Editing a minibinder against a CpXC domain-containing protein

The target, a CpXC domain-containing protein from Euryarchaeota: MKIKKSIDELKKIKFNVKCPNCGQKIKFKEEIDLEAAFDVPNSVLEKFDSTLFQCECGNEFFGAETEESELIDDLIEVFNELKEEGRVSYENRIFSLDIGVFDGLKYLKRLKDIGDKYDRGDIFE

The starting binder, 86 residues long: NLSEEEVEEKVEEYKKQYSEEQMEQIKEQLKEIFPEIFEEVGDQSLEAIAYMIAYLMAAINSGSLNAKKAQEEALKAVKKVVKKSQ

Structure prediction before any mutation:
Amino acid sequence: MKIKKSIDELKKIKFNVKCPNCGQKIKFKEEIDLEAAFDVPNSVLEKFDSTLFQCECGNEFFGAETEESELIDDLIEVFNELKEEGRVSYENRIFSLDIGVFDGLKYLKRLKDIGDKYDRGDIFE
Amino acid sequence: NLSEEEVEEKVEEYKKQYSEEQMEQIKEQLKEIFPEIFEEVGDQSLEAIAYMIAYLMAAINSGSLNAKKAQEEALKAVKKVVKKSQ
């Protein structure tokens, strides 16, 4: 099973961050260089961790202080495993995923397990 | 997002690629990953499973990282197949 996608939309990442003080959701929006992020996925985590968030409750915190930092790290681990196995590539702005049904199910299970661990299966909604 | 014609093509590919035994293994894995689907629709034929797979893989192809969204599409697919077979 082969999956190919032009991924201009992955240049903009959006997800919800929960304030550690009051639990209010704050939107993290970032425009990233997808070629650099593909080569060094940890750069996305570093950018998030160093971002200062300000909640309307008055709390100020860095991404590094949040559960979402750990969640992003777990997602990067999954992505790095797919890269190491040769399942994903990104060349000339084309994202390619070459995965059979059995391996696709493993991928879905890991995403579900990560979402369940942080009670955040909808983080990217 | 696949058209109905594209889904039918993928279903036929999966039927040729996987034996009945392999399709049963896939079904058992789906029950472990998405038990909520099978709680709603019950045990399903291998044909319904092939349609579920087609829609799940299409969700992956669309770049979805949201397991809940993938589950919703798979549930819709199973309901369509159940309707057709009744």

The binder lies against a target helix presenting hydrophobic Val101, Phe102, Leu105 and Leu108, followed by Lys109 and Lys112. It also reaches the target's N-terminal strand at Met1, Ile3 and Lys5. Every structure and binding outcome here is computed, and none is measured. Each mutant is compared with the baseline, the best design so far. Residues belong to the binder unless assigned to the target.

Mutant 1. The variant with glutamine 29 to glutamate, isoleucine 33 to leucine, asparagine 61 to alanine and asparagine 66 to glutamate is predicted to bind less tightly than the baseline. Originally, Gln29 and Ile33 cover target Leu105, Asn61 meets target Ile3, and Asn66 grazes target Gly121. The mutant has no reliable pose, and no single edit can be blamed.

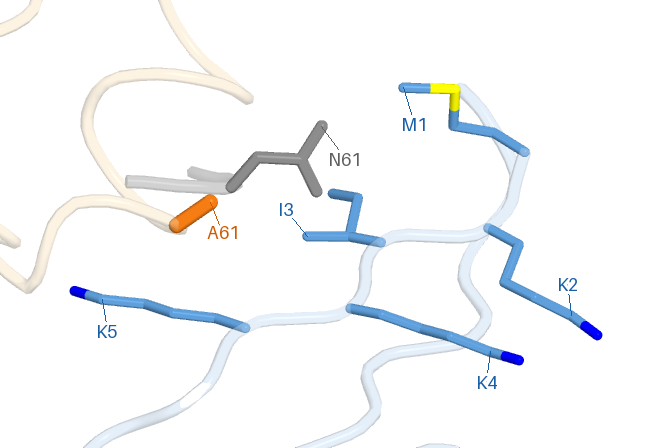
Asparagine 61 to alanine, overlaid on the baseline pose near target Ile3 and Lys5, with the old side chain gray, the new one orange and target residues blue. The close-ups each come from a single predicted structure, whose polar contacts are dashed; the text goes by what most predictions agree on, which may be fewer bonds.

Mutant 2. With tyrosine 14 to phenylalanine, tyrosine 18 to asparagine, phenylalanine 34 to tyrosine and asparagine 61 to glutamine, the binder underperforms the baseline in prediction. Both original tyrosines touch target Val101, and Phe34 meets target Leu108 and Lys112. Losing the Tyr18 ring may matter, but the new placement is uncertain.

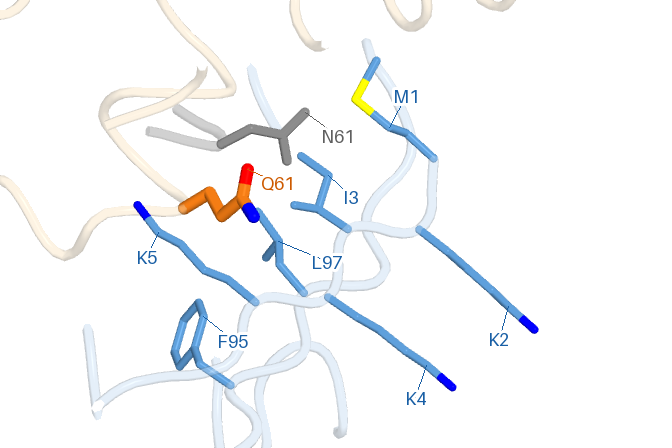
Asparagine 61 to glutamine, near target Met1, Ile3 and Lys5.

Mutant 3. If you change lysine 10 to alanine, tyrosine 14 to leucine and glycine 63 to alanine, predicted binding goes down. The first two edits shrink side chains touching target Met1 and Val101, respectively, while the third restricts a loop outside the interface. Either effect could contribute, though no dependable model shows which.

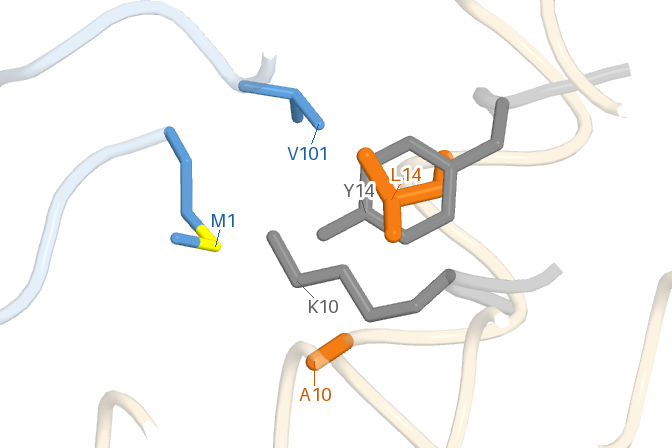
Tyrosine 14 to leucine and lysine 10 to alanine, with target Met1 and Val101.

Mutant 4. Taken together, tyrosine 14 to phenylalanine, tyrosine 18 to valine, leucine 56 to asparagine and lysine 68 to tyrosine appear to disfavor modelled binding. The pose is unresolved. Plausibly, valine covers target Val101 and Phe102 less well than Tyr18, and polar asparagine suits target Leu108 less well than Leu56.

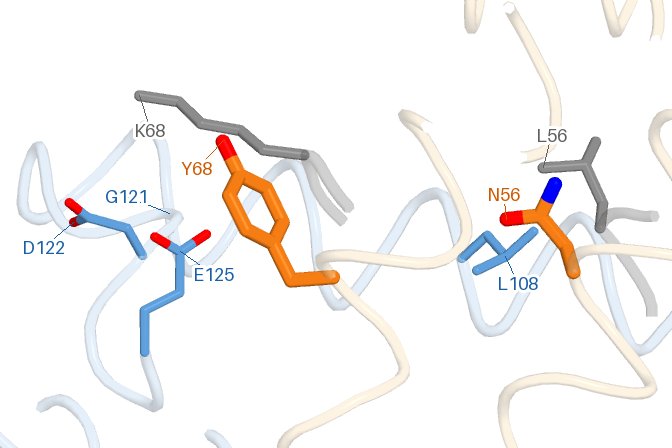
Lysine 68 to tyrosine and leucine 56 to asparagine, overlaid on the baseline pose near target Leu108, Gly121 and Asp122.

Mutant 5. The binder receives tyrosine 18 to arginine, phenylalanine 34 to alanine and leucine 65 to tyrosine. The predicted outcome is a steep decline. The rings facing target Phe102 and Leu108 disappear together, and a larger residue arrives near target Leu111. Lost hydrophobic cover is a possible cause, but the new contacts are unknown.

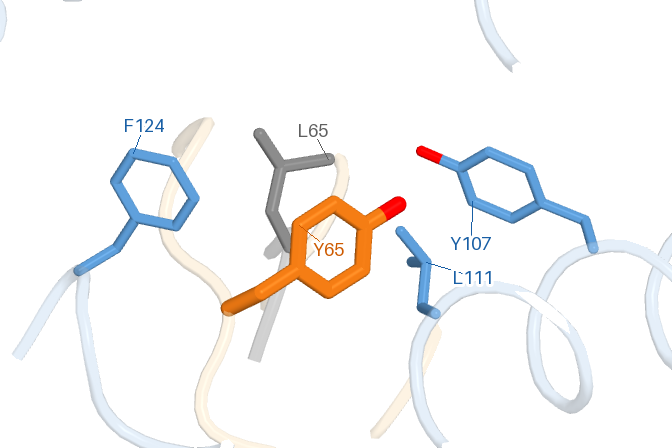
Leucine 65 to tyrosine, overlaid on the baseline pose near target Tyr107, Leu111 and Phe124.

Mutant 6. The asparagine 61 to tyrosine variant is expected to bind less tightly than the baseline. Asn61 rests against target Ile3, and the large ring may not fit there, although no trustworthy pose confirms this. The starting design remains the baseline.

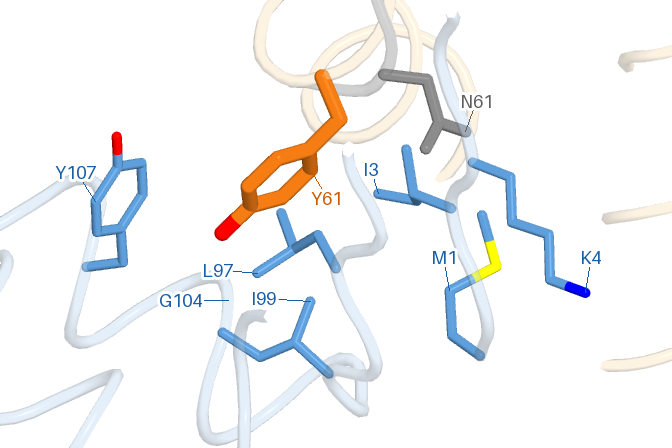
Asparagine 61 to tyrosine, overlaid on the baseline pose near target Ile3, Leu97 and Tyr107.

Mutant 7. With glutamate 20 to aspartate, glutamine 44 to isoleucine, isoleucine 53 to leucine and alanine 67 to leucine, the binder is predicted to outperform the baseline. Leu67 keeps alanine's contact with target Lys112 and extends to target Leu111. Position 53 still meets target Val101, while positions 20 and 44 make no lasting contact. Ile33 gains target Leu108, and Tyr18 loses its hydrogen bond to the target Val101 backbone. Broader hydrophobic contact may explain the gain, and all four edits carry forward.

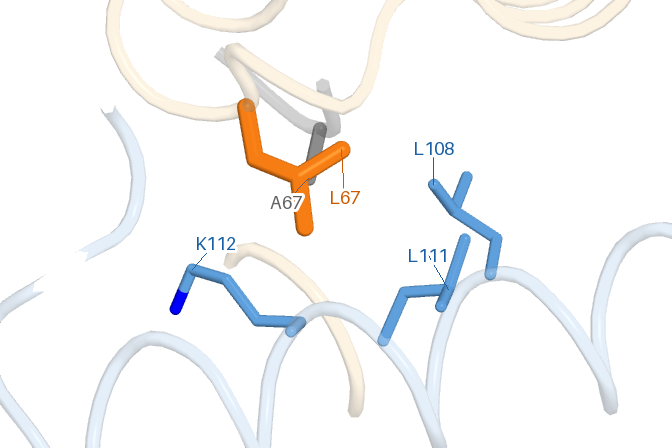
Alanine 67 to leucine, with target Leu108, Leu111 and Lys112.

Mutant 8. If you change methionine 57 to glutamine in helix 4, computed binding goes up. Met57 lies against target Gly104, whereas Gln57 only brushes target Met1. Some hydrophobic contacts shift, and hydrogen bonds form from the Asn61 backbone to target Lys5 and between the backbones of Lys68 and target Gly121. The benefit may therefore be indirect. Gln57 joins the baseline.

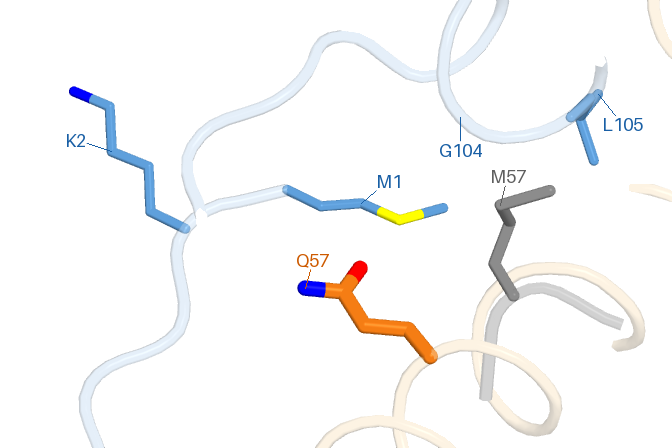
Methionine 57 to glutamine, with target Met1, Gly104 and Leu105.

Mutant 9. As a group, isoleucine 49 to threonine, serine 64 to asparagine and alanine 70 to leucine appear to favor predicted binding. None of the new side chains consistently touches the target. However, Glu32 gains target Lys109, Leu65 gains target Ile13, and Asn66 hydrogen-bonds to the target Phe124 backbone, while the Lys68 backbone bond and some packing are lost. The loop around position 65 may sit better. All three edits are kept.

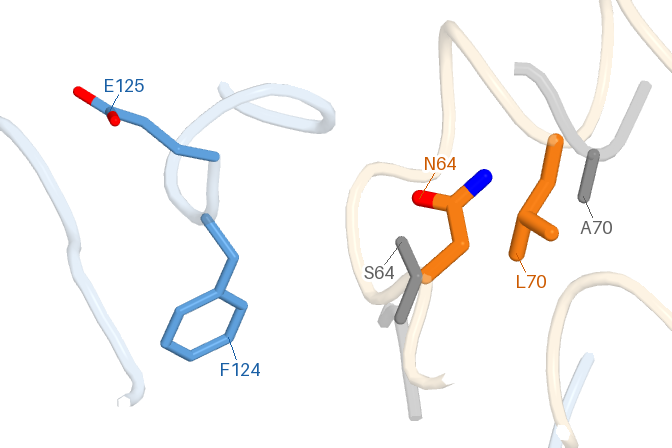
Serine 64 to asparagine and alanine 70 to leucine, with target Phe124 and Glu125.

Mutant 10. One edit is made in helix 2, isoleucine 26 to methionine, and the predicted outcome is a large decline. Both side chains touch target Val101, Phe102 and Leu105. Despite gains elsewhere, Gln29 loses its hydrogen bond to the target Phe102 backbone, and Phe34 and Leu65 lose contacts. Isoleucine's compact, branched shape may seat the helix better than flexible methionine.

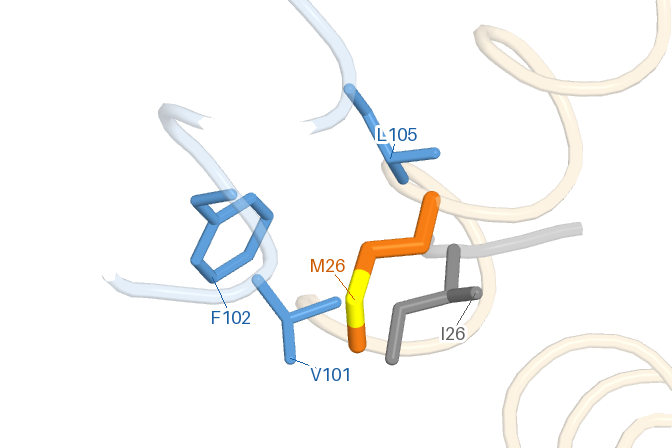
Isoleucine 26 to methionine, with target Val101, Phe102 and Leu105.

Mutant 11. The asparagine 61 to alanine variant is predicted to bind about as tightly as the baseline. Alanine still touches target Ile3, and the hydrogen bond to target Lys5 survives because it uses the binder's backbone. The side-chain amide seems dispensable here, but the edit is not carried forward.

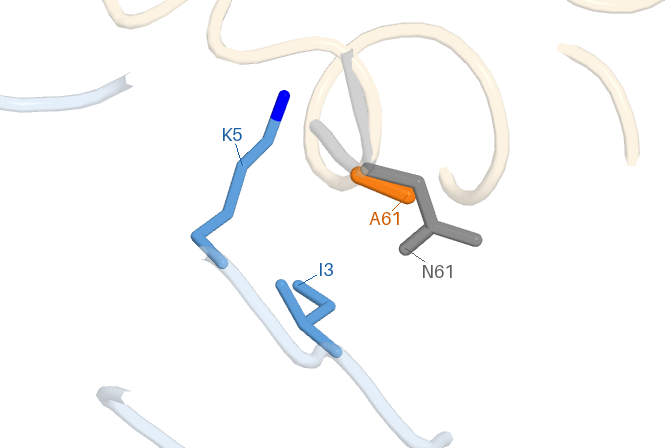
Asparagine 61 to alanine, with target Ile3 and Lys5.

Mutant 12. With isoleucine 33 to aspartate, the binder falls far below the baseline in prediction. Ile33 spans target Leu105, Leu108, Lys109 and Lys112, and its backbone hydrogen-bonds to the last. Asp33 retains only target Lys109, and Tyr18, Gln22 and Ile26 also lose contacts. Nearby lysines might seem to invite an acid, but this position probably needs to cover leucines and the nonpolar stems of those lysines.

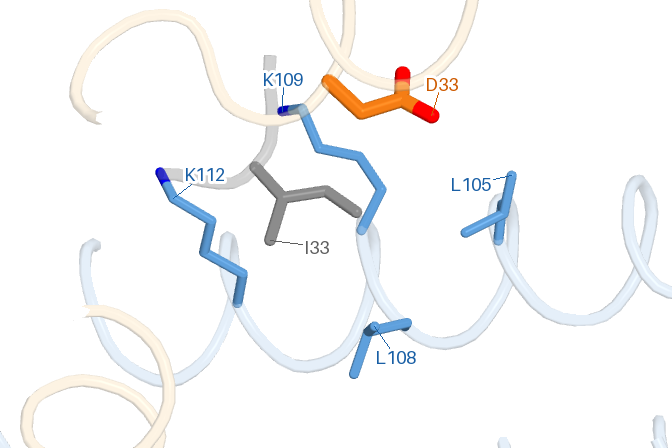
Isoleucine 33 to aspartate, with target Leu105, Leu108, Lys109 and Lys112.

Mutant 13. If you change asparagine 66 to histidine, predicted binding goes down. Asn66 touches target Asp122 and hydrogen-bonds to the target Phe124 backbone. His66 engages both and adds target Gly121 and Glu125, while neighboring Leu65 leaves target Ile13. That loss may matter, but the contacts do not clearly explain the result.

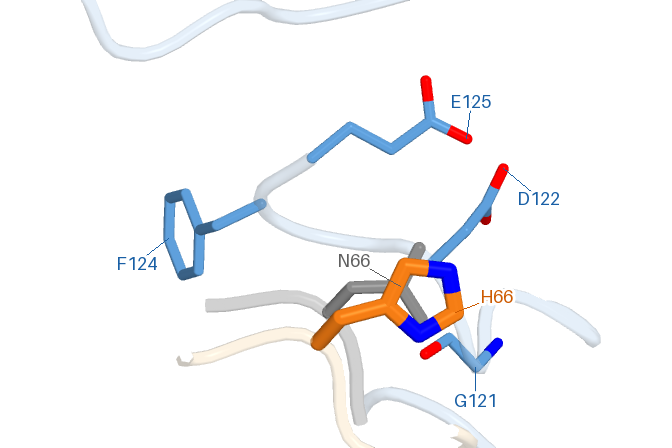
Asparagine 66 to histidine, with target Gly121, Asp122, Phe124 and Glu125.

Mutant 14. On its own, serine 62 to tryptophan appears to disfavor computed binding. Ser62 skims target Lys5, and Trp62 finds no stable partner. Leu65 loses target Ile13 and Phe124, and Asn66 loses its hydrogen bond, suggesting that the bulky ring displaces the adjoining loop.

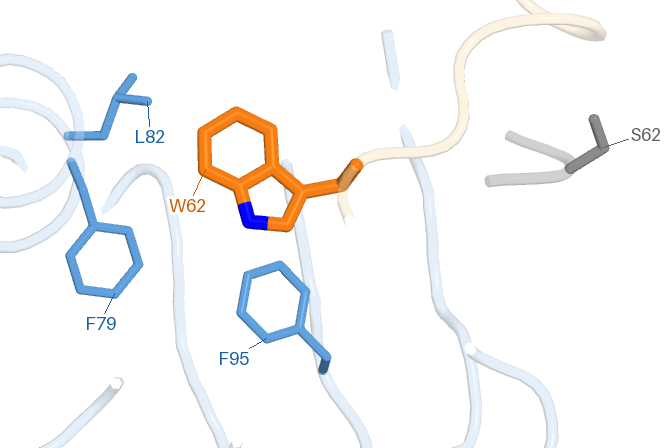
Serine 62 to tryptophan, with the old binder overlaid on the new pose near target Phe79, Leu82 and Phe95.

Mutant 15. The next edit is leucine 30 to alanine, and the predicted outcome is a sharp decline. Leu30 has only slight contact with target Leu105, yet without it no convincing pose emerges. It may support the binder's own core and thereby position helix 2.

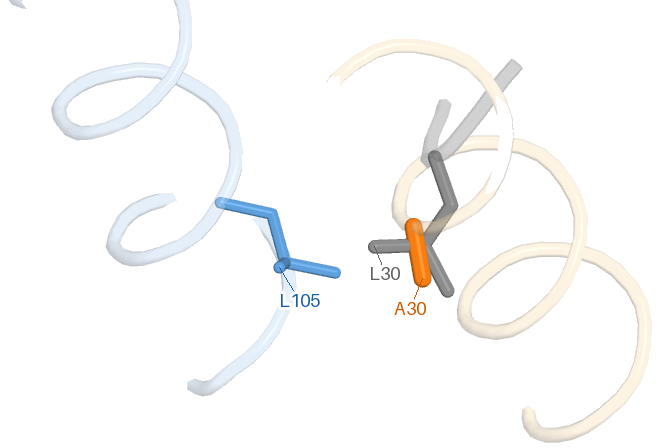
Leucine 30 to alanine, with target Leu105.

Mutant 16. The variant with isoleucine 60 to asparagine and asparagine 66 to serine is expected to bind far less tightly than the baseline. Asn60 contacts target Ile3 more than Ile60 does, but Asn61 loses that partner. Ser66 lacks the hydrogen bond to target Phe124, and Ile33 and Phe34 lose packing against target Lys112. Either edit could be responsible.

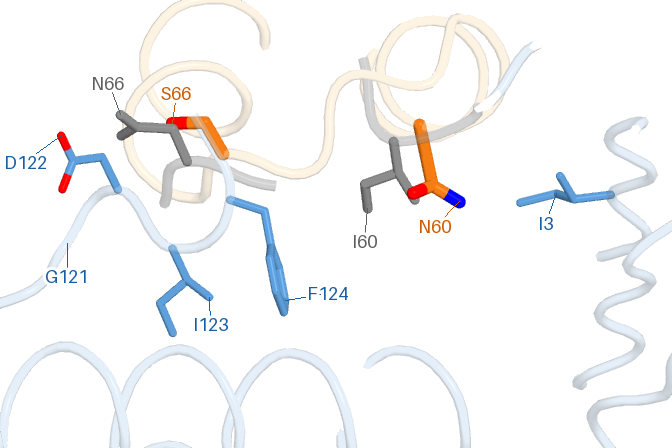
Asparagine 66 to serine and isoleucine 60 to asparagine, with target Ile3, Asp122 and Phe124.

Mutant 17. With isoleucine 26 to threonine, phenylalanine 34 to tryptophan and serine 62 to histidine, the binder is predicted to trail the baseline badly. The pose shifts, and Asn61 leaves the target strand. Trp34 and His62 keep their predecessors' contacts, but Thr26 gives up target Val101 and Phe102. Threonine is branched like isoleucine yet perhaps too small and polar, although its effect is not isolated.

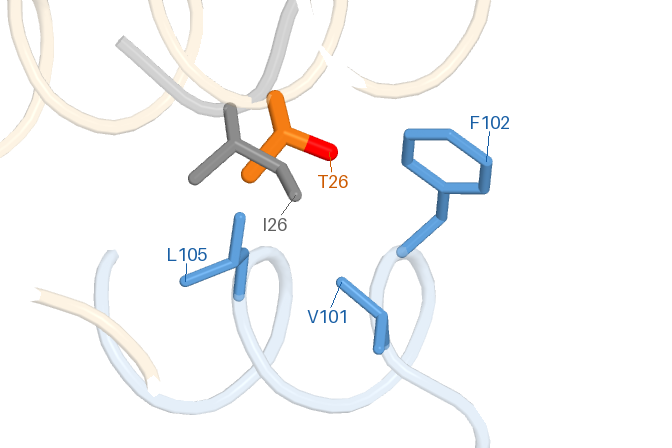
Isoleucine 26 to threonine, with target Val101, Phe102 and Leu105.

Mutant 18. If you change alanine 50 to leucine and alanine 58 to leucine, predicted binding stays about level. Neither helix 4 position holds a contact with the target, before or after, and Tyr18 loses target Phe102. The baseline is unchanged.

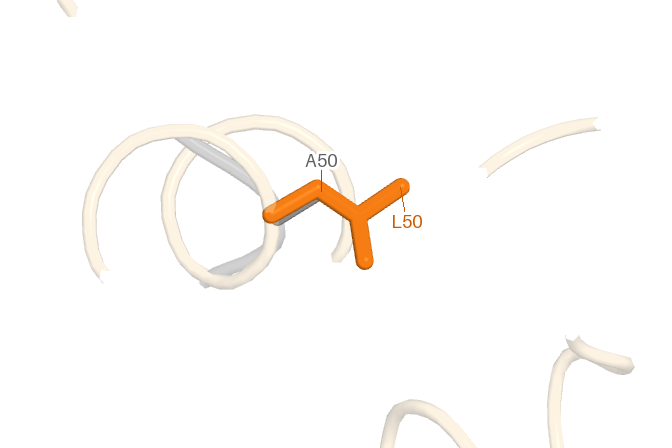
Alanine 50 to leucine, with no target residue near enough to draw.

Mutant 19. Together, alanine 50 to leucine and alanine 54 to valine appear to favor modelled binding. Neither position engages the target, but Tyr14 regains target Val101, perhaps through better packing within the binder. Comparison with mutant 18 points toward Val54, though neither edit is tested alone. Both are kept.

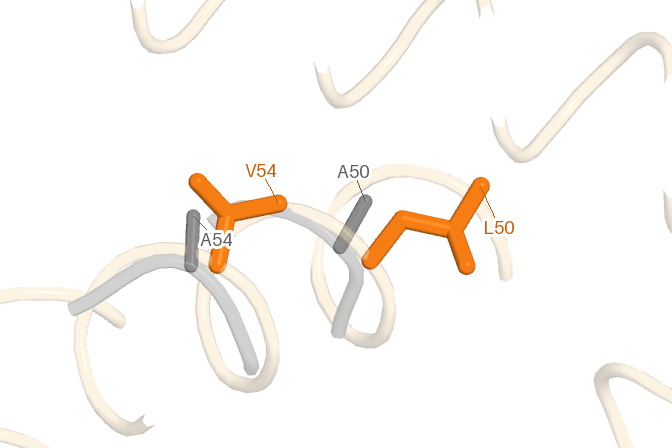
Alanine 50 to leucine and alanine 54 to valine, with no target residue near enough to draw.

The best design combines the edits of mutants 7, 8, 9 and 19. It has a confidently modelled interface and is predicted to bind far better than the starting binder.

Its sequence: NLSEEEVEEKVEEYKKQYSDEQMEQIKEQLKEIFPEIFEEVGDISLEATLYMLVYLQAAINSGNLNLKKLQEEALKAVKKVVKKSQ

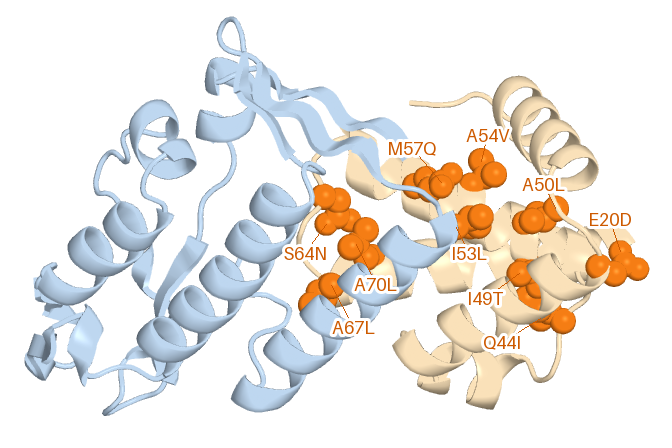
The final complex, with the target pale blue, the binder pale orange and side chains that differ from the start as orange spheres.

The predictions favor hydrophobic cover along the target helix. Tyr14, Tyr18, Ile26 and Leu53 surround target Val101, Ile33 and Leu56 meet target Leu108, and Phe34 and Leu67 lie against target Lys112. The clearest preferences are for isoleucine at 26 and 33, with leucine at 30 in apparent support.

At the edges, the models favor modest side chains and hydrogen bonds involving the backbone. Glutamine suits position 57 beside target Met1, and asparagine or alanine suits position 61 beside target Lys5. Leu65 reaches target Ile13 and Phe124, Asn66 bonds to the target Phe124 backbone, and Lys68 forms a salt bridge with target Asp122.

The predictions argue against methionine at 26, aspartate at 33, alanine at 30, and bulky rings at 61, 62 or 66. They also reward some combinations of edits outside the interface, so the residues behind the binding surface deserve attention too.